Designing a minibinder against a Poribacteria sorting-domain protein

A phenylalanine on one of the target's strands offered a broad hydrophobic surface at a site otherwise rich in polar and charged side chains. The target was a T9SS type A sorting domain-containing protein from Poribacteria bacterium, possibly a single domain of it, and the binder was a helical miniprotein of 76 residues. All structures and binding effects here were computed estimates, and only experiments could confirm them.

Target sequence: MEIEPKGKKHVKLGEIKKNQLLQNFPNPFNPETWIPFQLAETADVTIRIHTANGLLVRTLSLGTMAAGVYSTQSQAAYWDGCNDKGESVSSGVYFYTIDTGDFSATRKMLIRK

Starting binder: DDSLFFLFMVILTSNDKQTRKNAREVFKIYAKKMSPSEKKKYKRMFRSIFKVFVEDNLGLTEEKEKEALESLELLD

Folding the sequences together gives this model.
């Protein structure tokens, strides 16, 4: 039995569940990319893509997703490089923001055509 | 409600002081009308993009940085 104060000295790898937004791949990309992420708990997931000037380009509504790692092409969010009207966007820097309600994060990506 | 996101991006990126001032004034009006849960949500989102600008050295002057931080405090 431990006689140490509260608090753990070790955290098991692979049992740590955390929310995380990961770097898209490929990056730079043309015309499409995958956006990997991790969820610590079941959540309703939305990814919003904005221009460098803050204008909304695309909303990816992924719906309710279980806790887990979404890191492969078959699991990650997918963006075809088009706005909500289906029009291909121009080369440049874009921001993508994940929103799960209790967690948000932003990363940048580069379209190079 | 991407209008609020756009206002925060104007605060971070515009090189025109009057434009940033106007954006901050509208941002303040929206912040006063938000529920506590909305403030918490937007603060997380805006802090995450602010962090990208700082970490990636995306052209924040000391003035813009201060203005953005003051705007984030409105969501406390």
């Amino acid at each position: 039995m431990e006689i140490e104060p509260k608090g753990k000295k070790h955290v098991k790898l692979g049992e740590i569940k955390k929310n995380q937004l990961l770097q898209n791949f490929p990056n730079p990309f043309n015309p499409e990319t995958w956006i990997p992420f991790q969820l610590a708990e079941t959540a309703d997931v939305t990814i919003r893509i904005h221009t460098a000037n803050g204008l909304l380009v695309r909303t990816l509504s992924l719906g309710t997703m279980a806790a887990g790692v979404y890191s492969t092409q078959s699991q990650a969010a997918y963006w075809d490089g088009c706005n909500d009207k289906g029009e291909s966007v121009s080369s440049g820097v874009y921001f993508y923001t994940i929103d799960t309600g209790d967690f948000s994060a932003t990363r940048k990506m580069l379209i190079r055509k | 409600d991407d209008s609020l996101f756009f206002l925060f991006m104007v605060i971070l990126t515009s090189n025109d002081k009057q434009t940033r001032k106007n954006a901050r004034e509208v941002f303040k009006i929206y912040a006063k009308k938000m529920s506590p849960s909305e403030k918490k949500k937007y603060k997380r989102m805006f802090r995450s993009i602010f962090k990208v600008f700082v970490e990636d050295n995306l052209g924040l002057t000391e003035e813009k940085e201060k203005e953005a931080l003051e705007s984030l405090e409105l969501l406390d």

That phenylalanine, target F95, initially met binder M9, F53 and L58. The binder's first helix lay near target H50 and the loop from N53 to L56, while its third helix ran from target G101 past T106 to K108. Each round tested a substitution against the baseline, the best design up to that point.

Round 1 tested M45→D in the third helix, and the resulting interface was predicted to be less stable. The methionine had only grazed target R48, S104 and T106, yet with aspartate no reliable binding arrangement emerged. A short, charged side chain may have been costly to shield from water here.

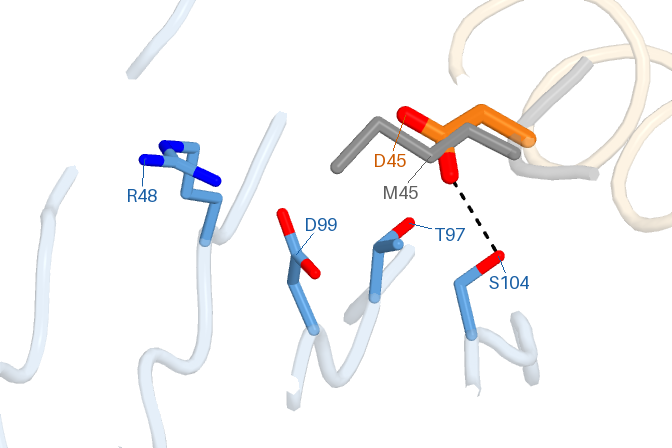
M45→D is shown near target R48, T97, D99 and S104, with the old side chain gray, the new one orange and target residues blue. The close-ups each come from a single predicted structure, whose polar contacts are dashed; a bond that most other predictions lack is treated as absent in the text.

In round 2, the F6→L variant was predicted to bind about as strongly as the baseline. In the first helix, phenylalanine had rested against target L55, and leucine reached both G54 and L55. The aromatic ring seemed dispensable, but without a gain the substitution was not kept.

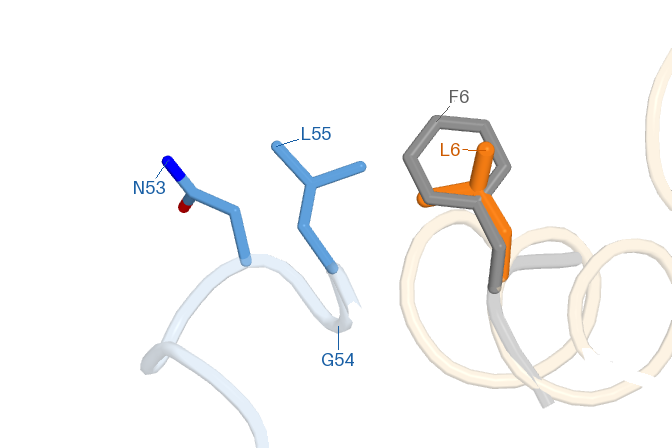
F6→L is shown beside target N53, G54 and L55.

With I49→Q engineered into the third helix in round 3, the target was expected to find the binder a far looser partner. Isoleucine had leaned on target T106, whereas the glutamine variant could not be placed with confidence. Its polar amide was probably a poor replacement for a branched hydrocarbon against the strands.

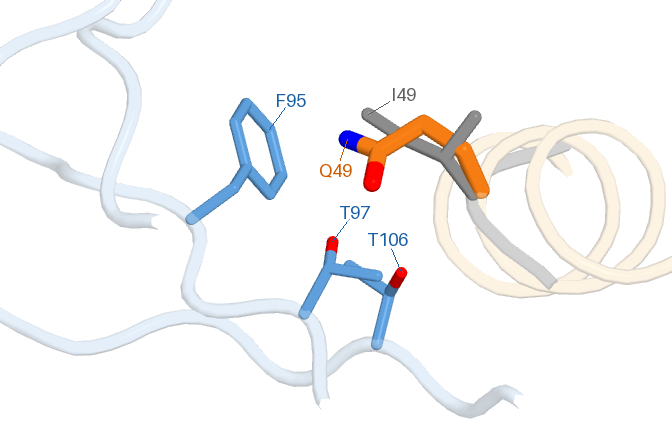
I49→Q is shown near target F95, T97 and T106, with the variant laid onto the earlier design's pose.

Round 4 brought K41→R, which made the modelled binder stick much more tightly. Lysine in the third helix had hardly reached target D99. Arginine formed a salt bridge with it and lay against both D99 and G101, plausibly helped by the reach of its broad guanidinium group. Elsewhere, binder D2 gained a salt bridge to target R48 and binder F5 met R48 and L56, while binder F6 left target L55 and binder M9 left N53 and F95. This variant became the baseline.

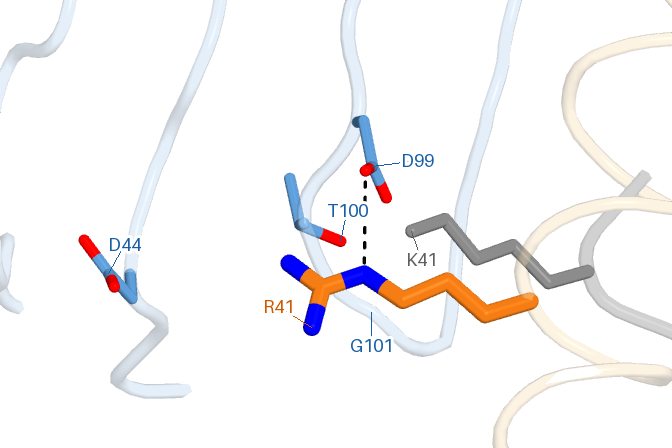
K41→R is shown with target D44, D99, T100 and G101.

After F6→N in round 5, the computed interface was more stable. Phenylalanine no longer held a steady contact in this baseline, and asparagine merely brushed target L56. Binder M45 gained contact with target D99, while binder I49 lost T106. A polar residue may have suited a position now largely out of the interface, though the contacts did not clearly explain the gain. N6 was carried forward with R41.

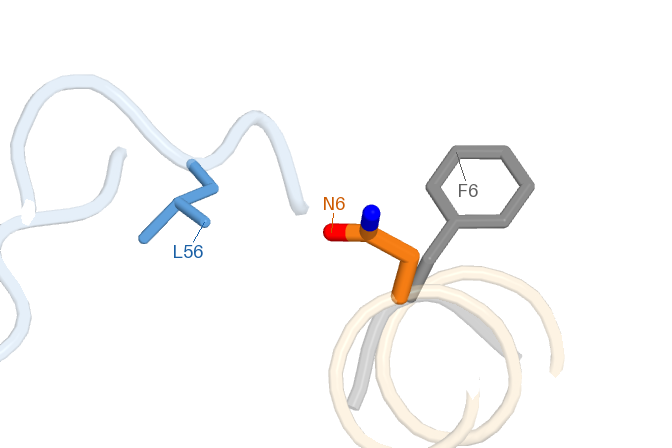
F6→N is shown beside target L56.

The M45→H variant of round 6 was predicted to bind far less strongly. Methionine now lay across target T97 and D99, and histidine left the complex without a dependable model. Together with the aspartate result, this suggested that a flexible, nonpolar chain fitted here better than a polar replacement.

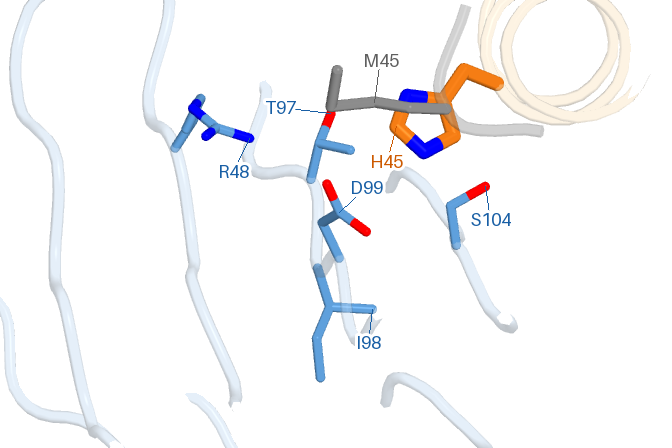
M45→H is shown among target R48, T97, I98, D99 and S104.

Given R44→H in round 7, the binder was expected to be a much looser partner for the target. From the third helix, arginine had hydrogen-bonded to the backbone of target G101 and D102 and rested against D102. The histidine variant found no convincing placement, probably because its shorter, mostly neutral side chain could not reproduce that hold on the loop.

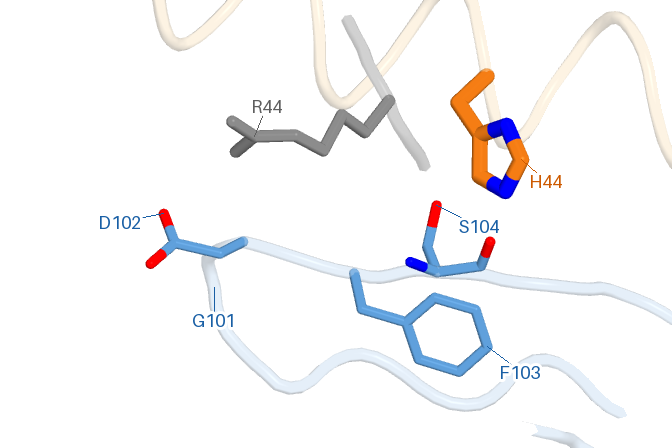
R44→H is shown near target G101, D102, F103 and S104.

In round 8, D56→E made the binder stick more tightly in the prediction. Both acids, late in the third helix, lay against target K108 and formed a salt bridge with it. The differences were nearby, where binder F53 gained contact with target H50 and F95, and binder L58 with A52. The extra methylene may have let these neighbours settle while preserving the charge pair. E56 joined R41 and N6 in the baseline.

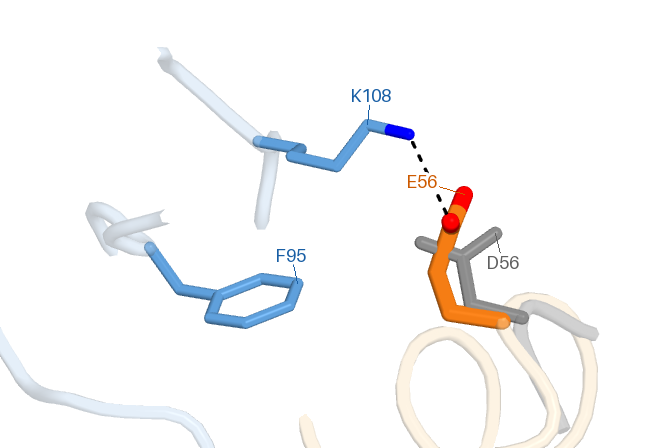
D56→E is shown with target F95 and K108.

The interface after F53→Y in round 9 was predicted to be about as stable as before. Tyrosine retained this third-helix ring's contacts with target H50, A52 and F95, and added hydrogen bonds to H50 and the backbone of T51. Those bonds may only have repaid the cost of taking a hydroxyl out of water. The baseline kept phenylalanine.

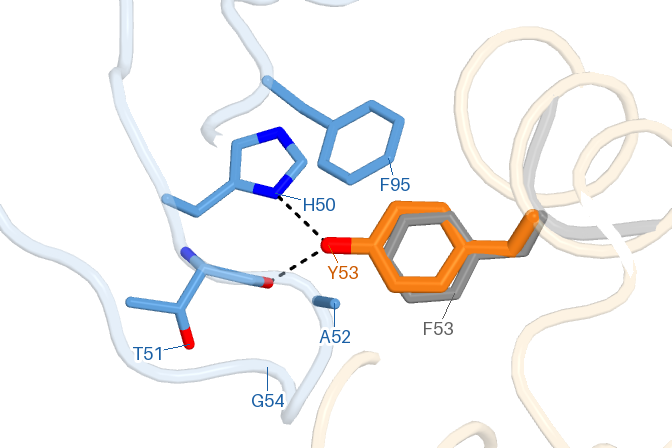
F53→Y is shown among target H50, T51, A52, G54 and F95.

Round 10 tested Y30→R, and this variant was expected to bind about as strongly as the baseline. Neither side chain at this second-helix position made lasting contact with the target, which probably explained why so large a chemical change mattered so little. It was not adopted.

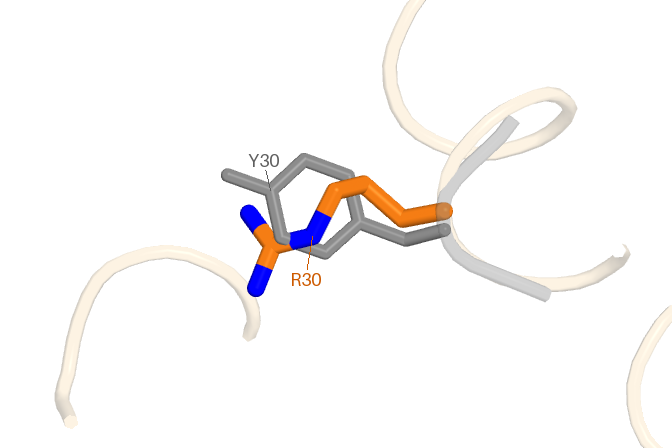
Y30→R is shown with no target residue close enough to be drawn.

Engineering S48→D into the third helix in round 11 gave the target a looser predicted partner. Serine had touched target A105 and hydrogen-bonded to T106, whereas aspartate kept only the A105 contact. Binder I49 also lost target H50, although binder R44 gained F103. Unlike a hydroxyl, a carboxylate cannot normally donate a hydrogen bond, which may have mattered here. Serine stayed.

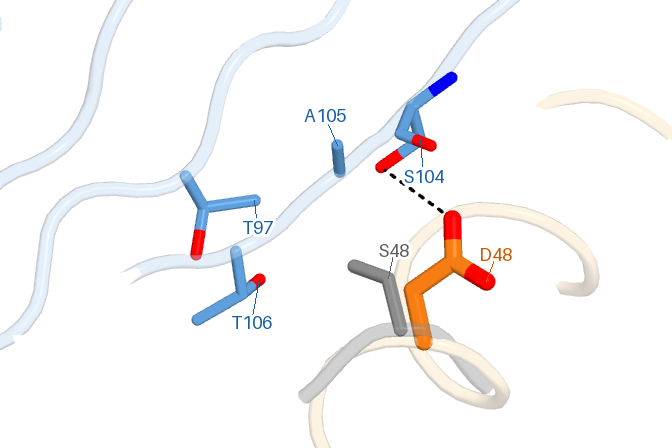
S48→D is shown near target T97, S104, A105 and T106.

Put simply, L58→G in round 12 made the modelled binder stick less tightly. From the loop after the third helix, leucine had covered target A52 and F95, while glycine made no steady contact. Binder T13 also lost target G54, and binder E56 lost its packing against K108. Removing the side chain probably uncovered hydrophobic surface and loosened the loop, and leucine was retained.

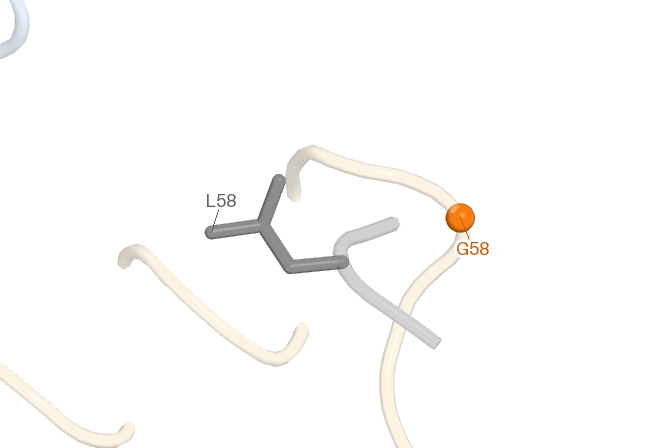
L58→G is shown with the old binder laid onto the new pose and no target residue close enough to be drawn.

After S48→Y in round 13, the interface was predicted to be far less stable. Serine had fitted against target A105 and bonded to T106, but no trustworthy arrangement was found with tyrosine. Tyrosine also carries a hydroxyl, though at the end of a bulky ring. With the aspartate result, this pointed to a tight space suited to a small, neutral hydrogen-bonding group.

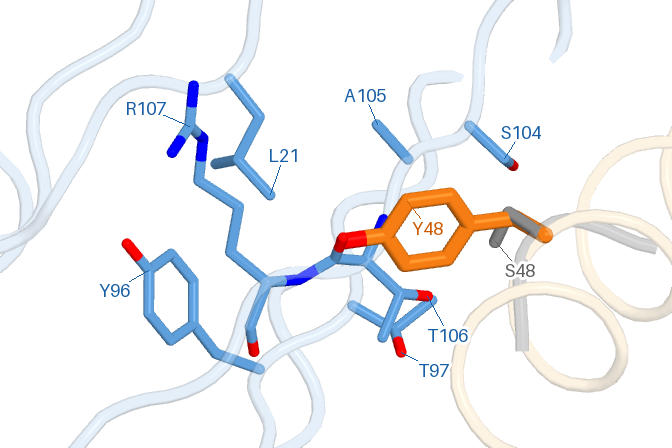
S48→Y is shown near target T97, S104, A105, T106 and R107, with the variant laid onto the earlier design's pose.

The R41→Y variant of round 14 was computed to bind far less strongly. Arginine had contacted target G101 and paired with D99, while the tyrosine variant had no well-defined position on the target. Since lysine had also fallen short here, the site appeared to favor both a positive charge and the geometry of arginine.

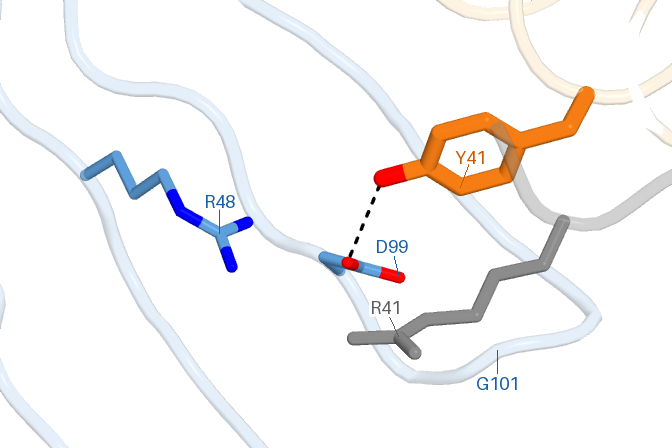
R41→Y is shown near target R48, D99 and G101.

With I49→T in round 15, the target was expected to find a much looser partner. Isoleucine by then sat against target H50 and T97, and threonine yielded no credible complex. Threonine preserved the branching but was smaller and more polar. As with glutamine, the likely problem was the loss of a fully nonpolar surface.

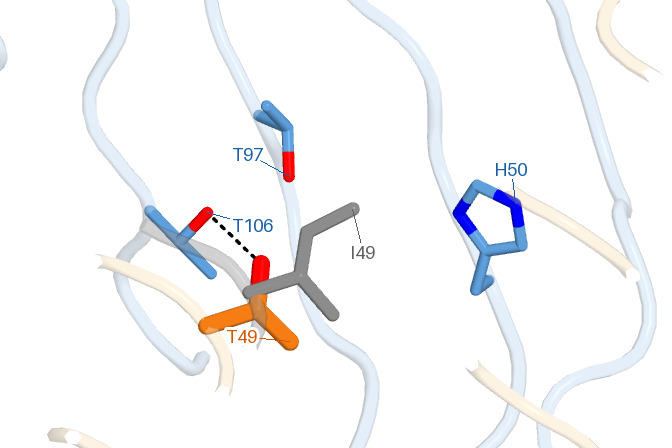
I49→T is shown near target H50, T97 and T106.

In round 16, D2→Y made the binder stick far less tightly in the model. In the N-terminal loop, aspartate had touched target L56 and formed a salt bridge with R48, and tyrosine kept only the L56 contact. Binder F5 lost target L56, T13 lost G54 and I49 lost H50, while binder M9, M45 and I49 gained target F95, S104 and T106, respectively. The charge pair had plausibly held this end of the binder in register, and aspartate remained.

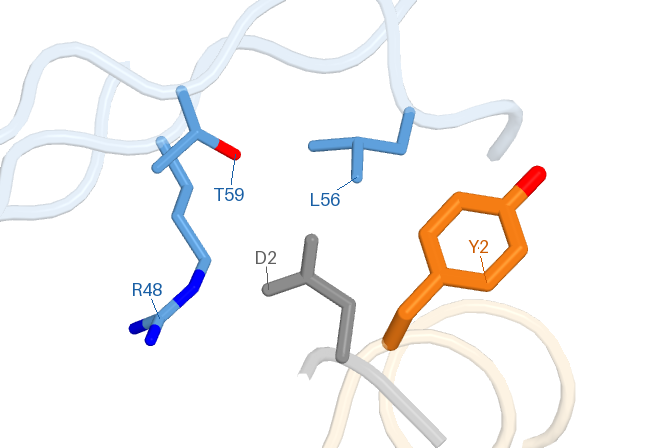
D2→Y is shown with target R48, L56 and T59.

The predicted interface after V52→D in round 17 was far less stable. Valine in the third helix had nestled against target F95 and T106, and the aspartate variant could not be positioned reliably. Pressing a carboxylate onto an aromatic surface would probably have stripped it of water with little in return.

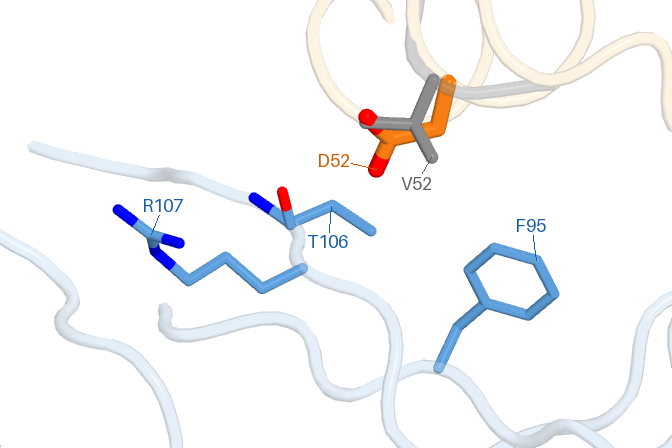
V52→D is shown near target F95, T106 and R107, with the variant laid onto the earlier design's pose.

In round 18, the F5→E variant was predicted to bind much less strongly. The ring in the first helix had spanned target R48, H50 and L56, whereas with glutamate the binding arrangement became uncertain. Although an acid might have paired with R48, this patch apparently preferred a broad, nonpolar face.

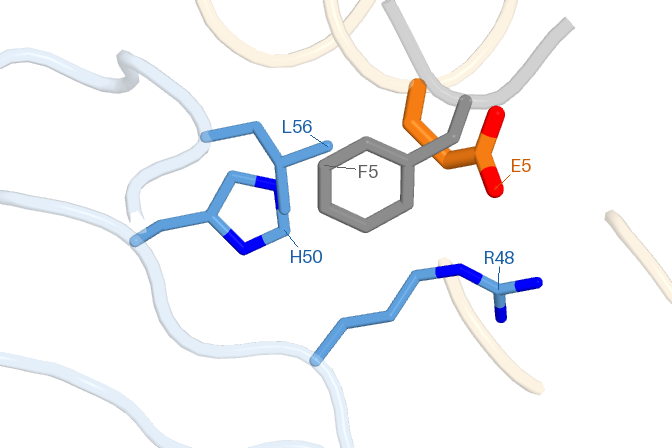
F5→E is shown among target R48, H50 and L56.

The best design overall carried F6→N/K41→R/D56→E. It was predicted to bind far better than the starting binder, and its interface was modelled with confidence.

Final binder: DDSLFNLFMVILTSNDKQTRKNAREVFKIYAKKMSPSEKKRYKRMFRSIFKVFVEENLGLTEEKEKEALESLELLD

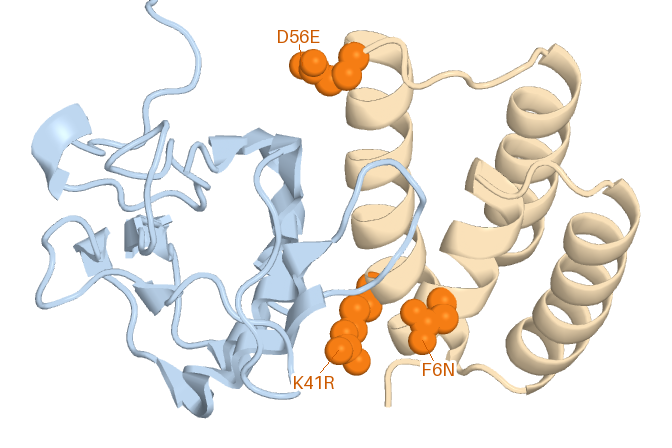
The whole final complex is shown with the target pale blue, the binder pale orange and the side chains that differ from the start as orange spheres.

The predictions favored a nonpolar centre on this target. Binder V52, F53 and L58 covered target F95, binder F5 and I49 flanked H50, and binder M45 lay over T97. Tyrosine was tolerated at binder position 53, but the polar or charged replacements at 5, 45, 49 and 52 were disfavored, as was glycine at 58. Binder M9 and T13 also met the target around G54, though neither was varied.

Around that centre, the predictions favored well-placed polar partners: aspartate at binder position 2 for target R48, arginine at 41 for D99, arginine at 44 for the backbone of G101 and D102, and glutamate at 56 for K108. Binder position 48 was best served by a small serine bonding to target T106, while peripheral position 6 did well with asparagine and position 30 seemed indifferent. The changes to avoid were those that put polar groups into the nonpolar contacts, crowded the serine's place, or traded the anchoring charges for aromatic rings.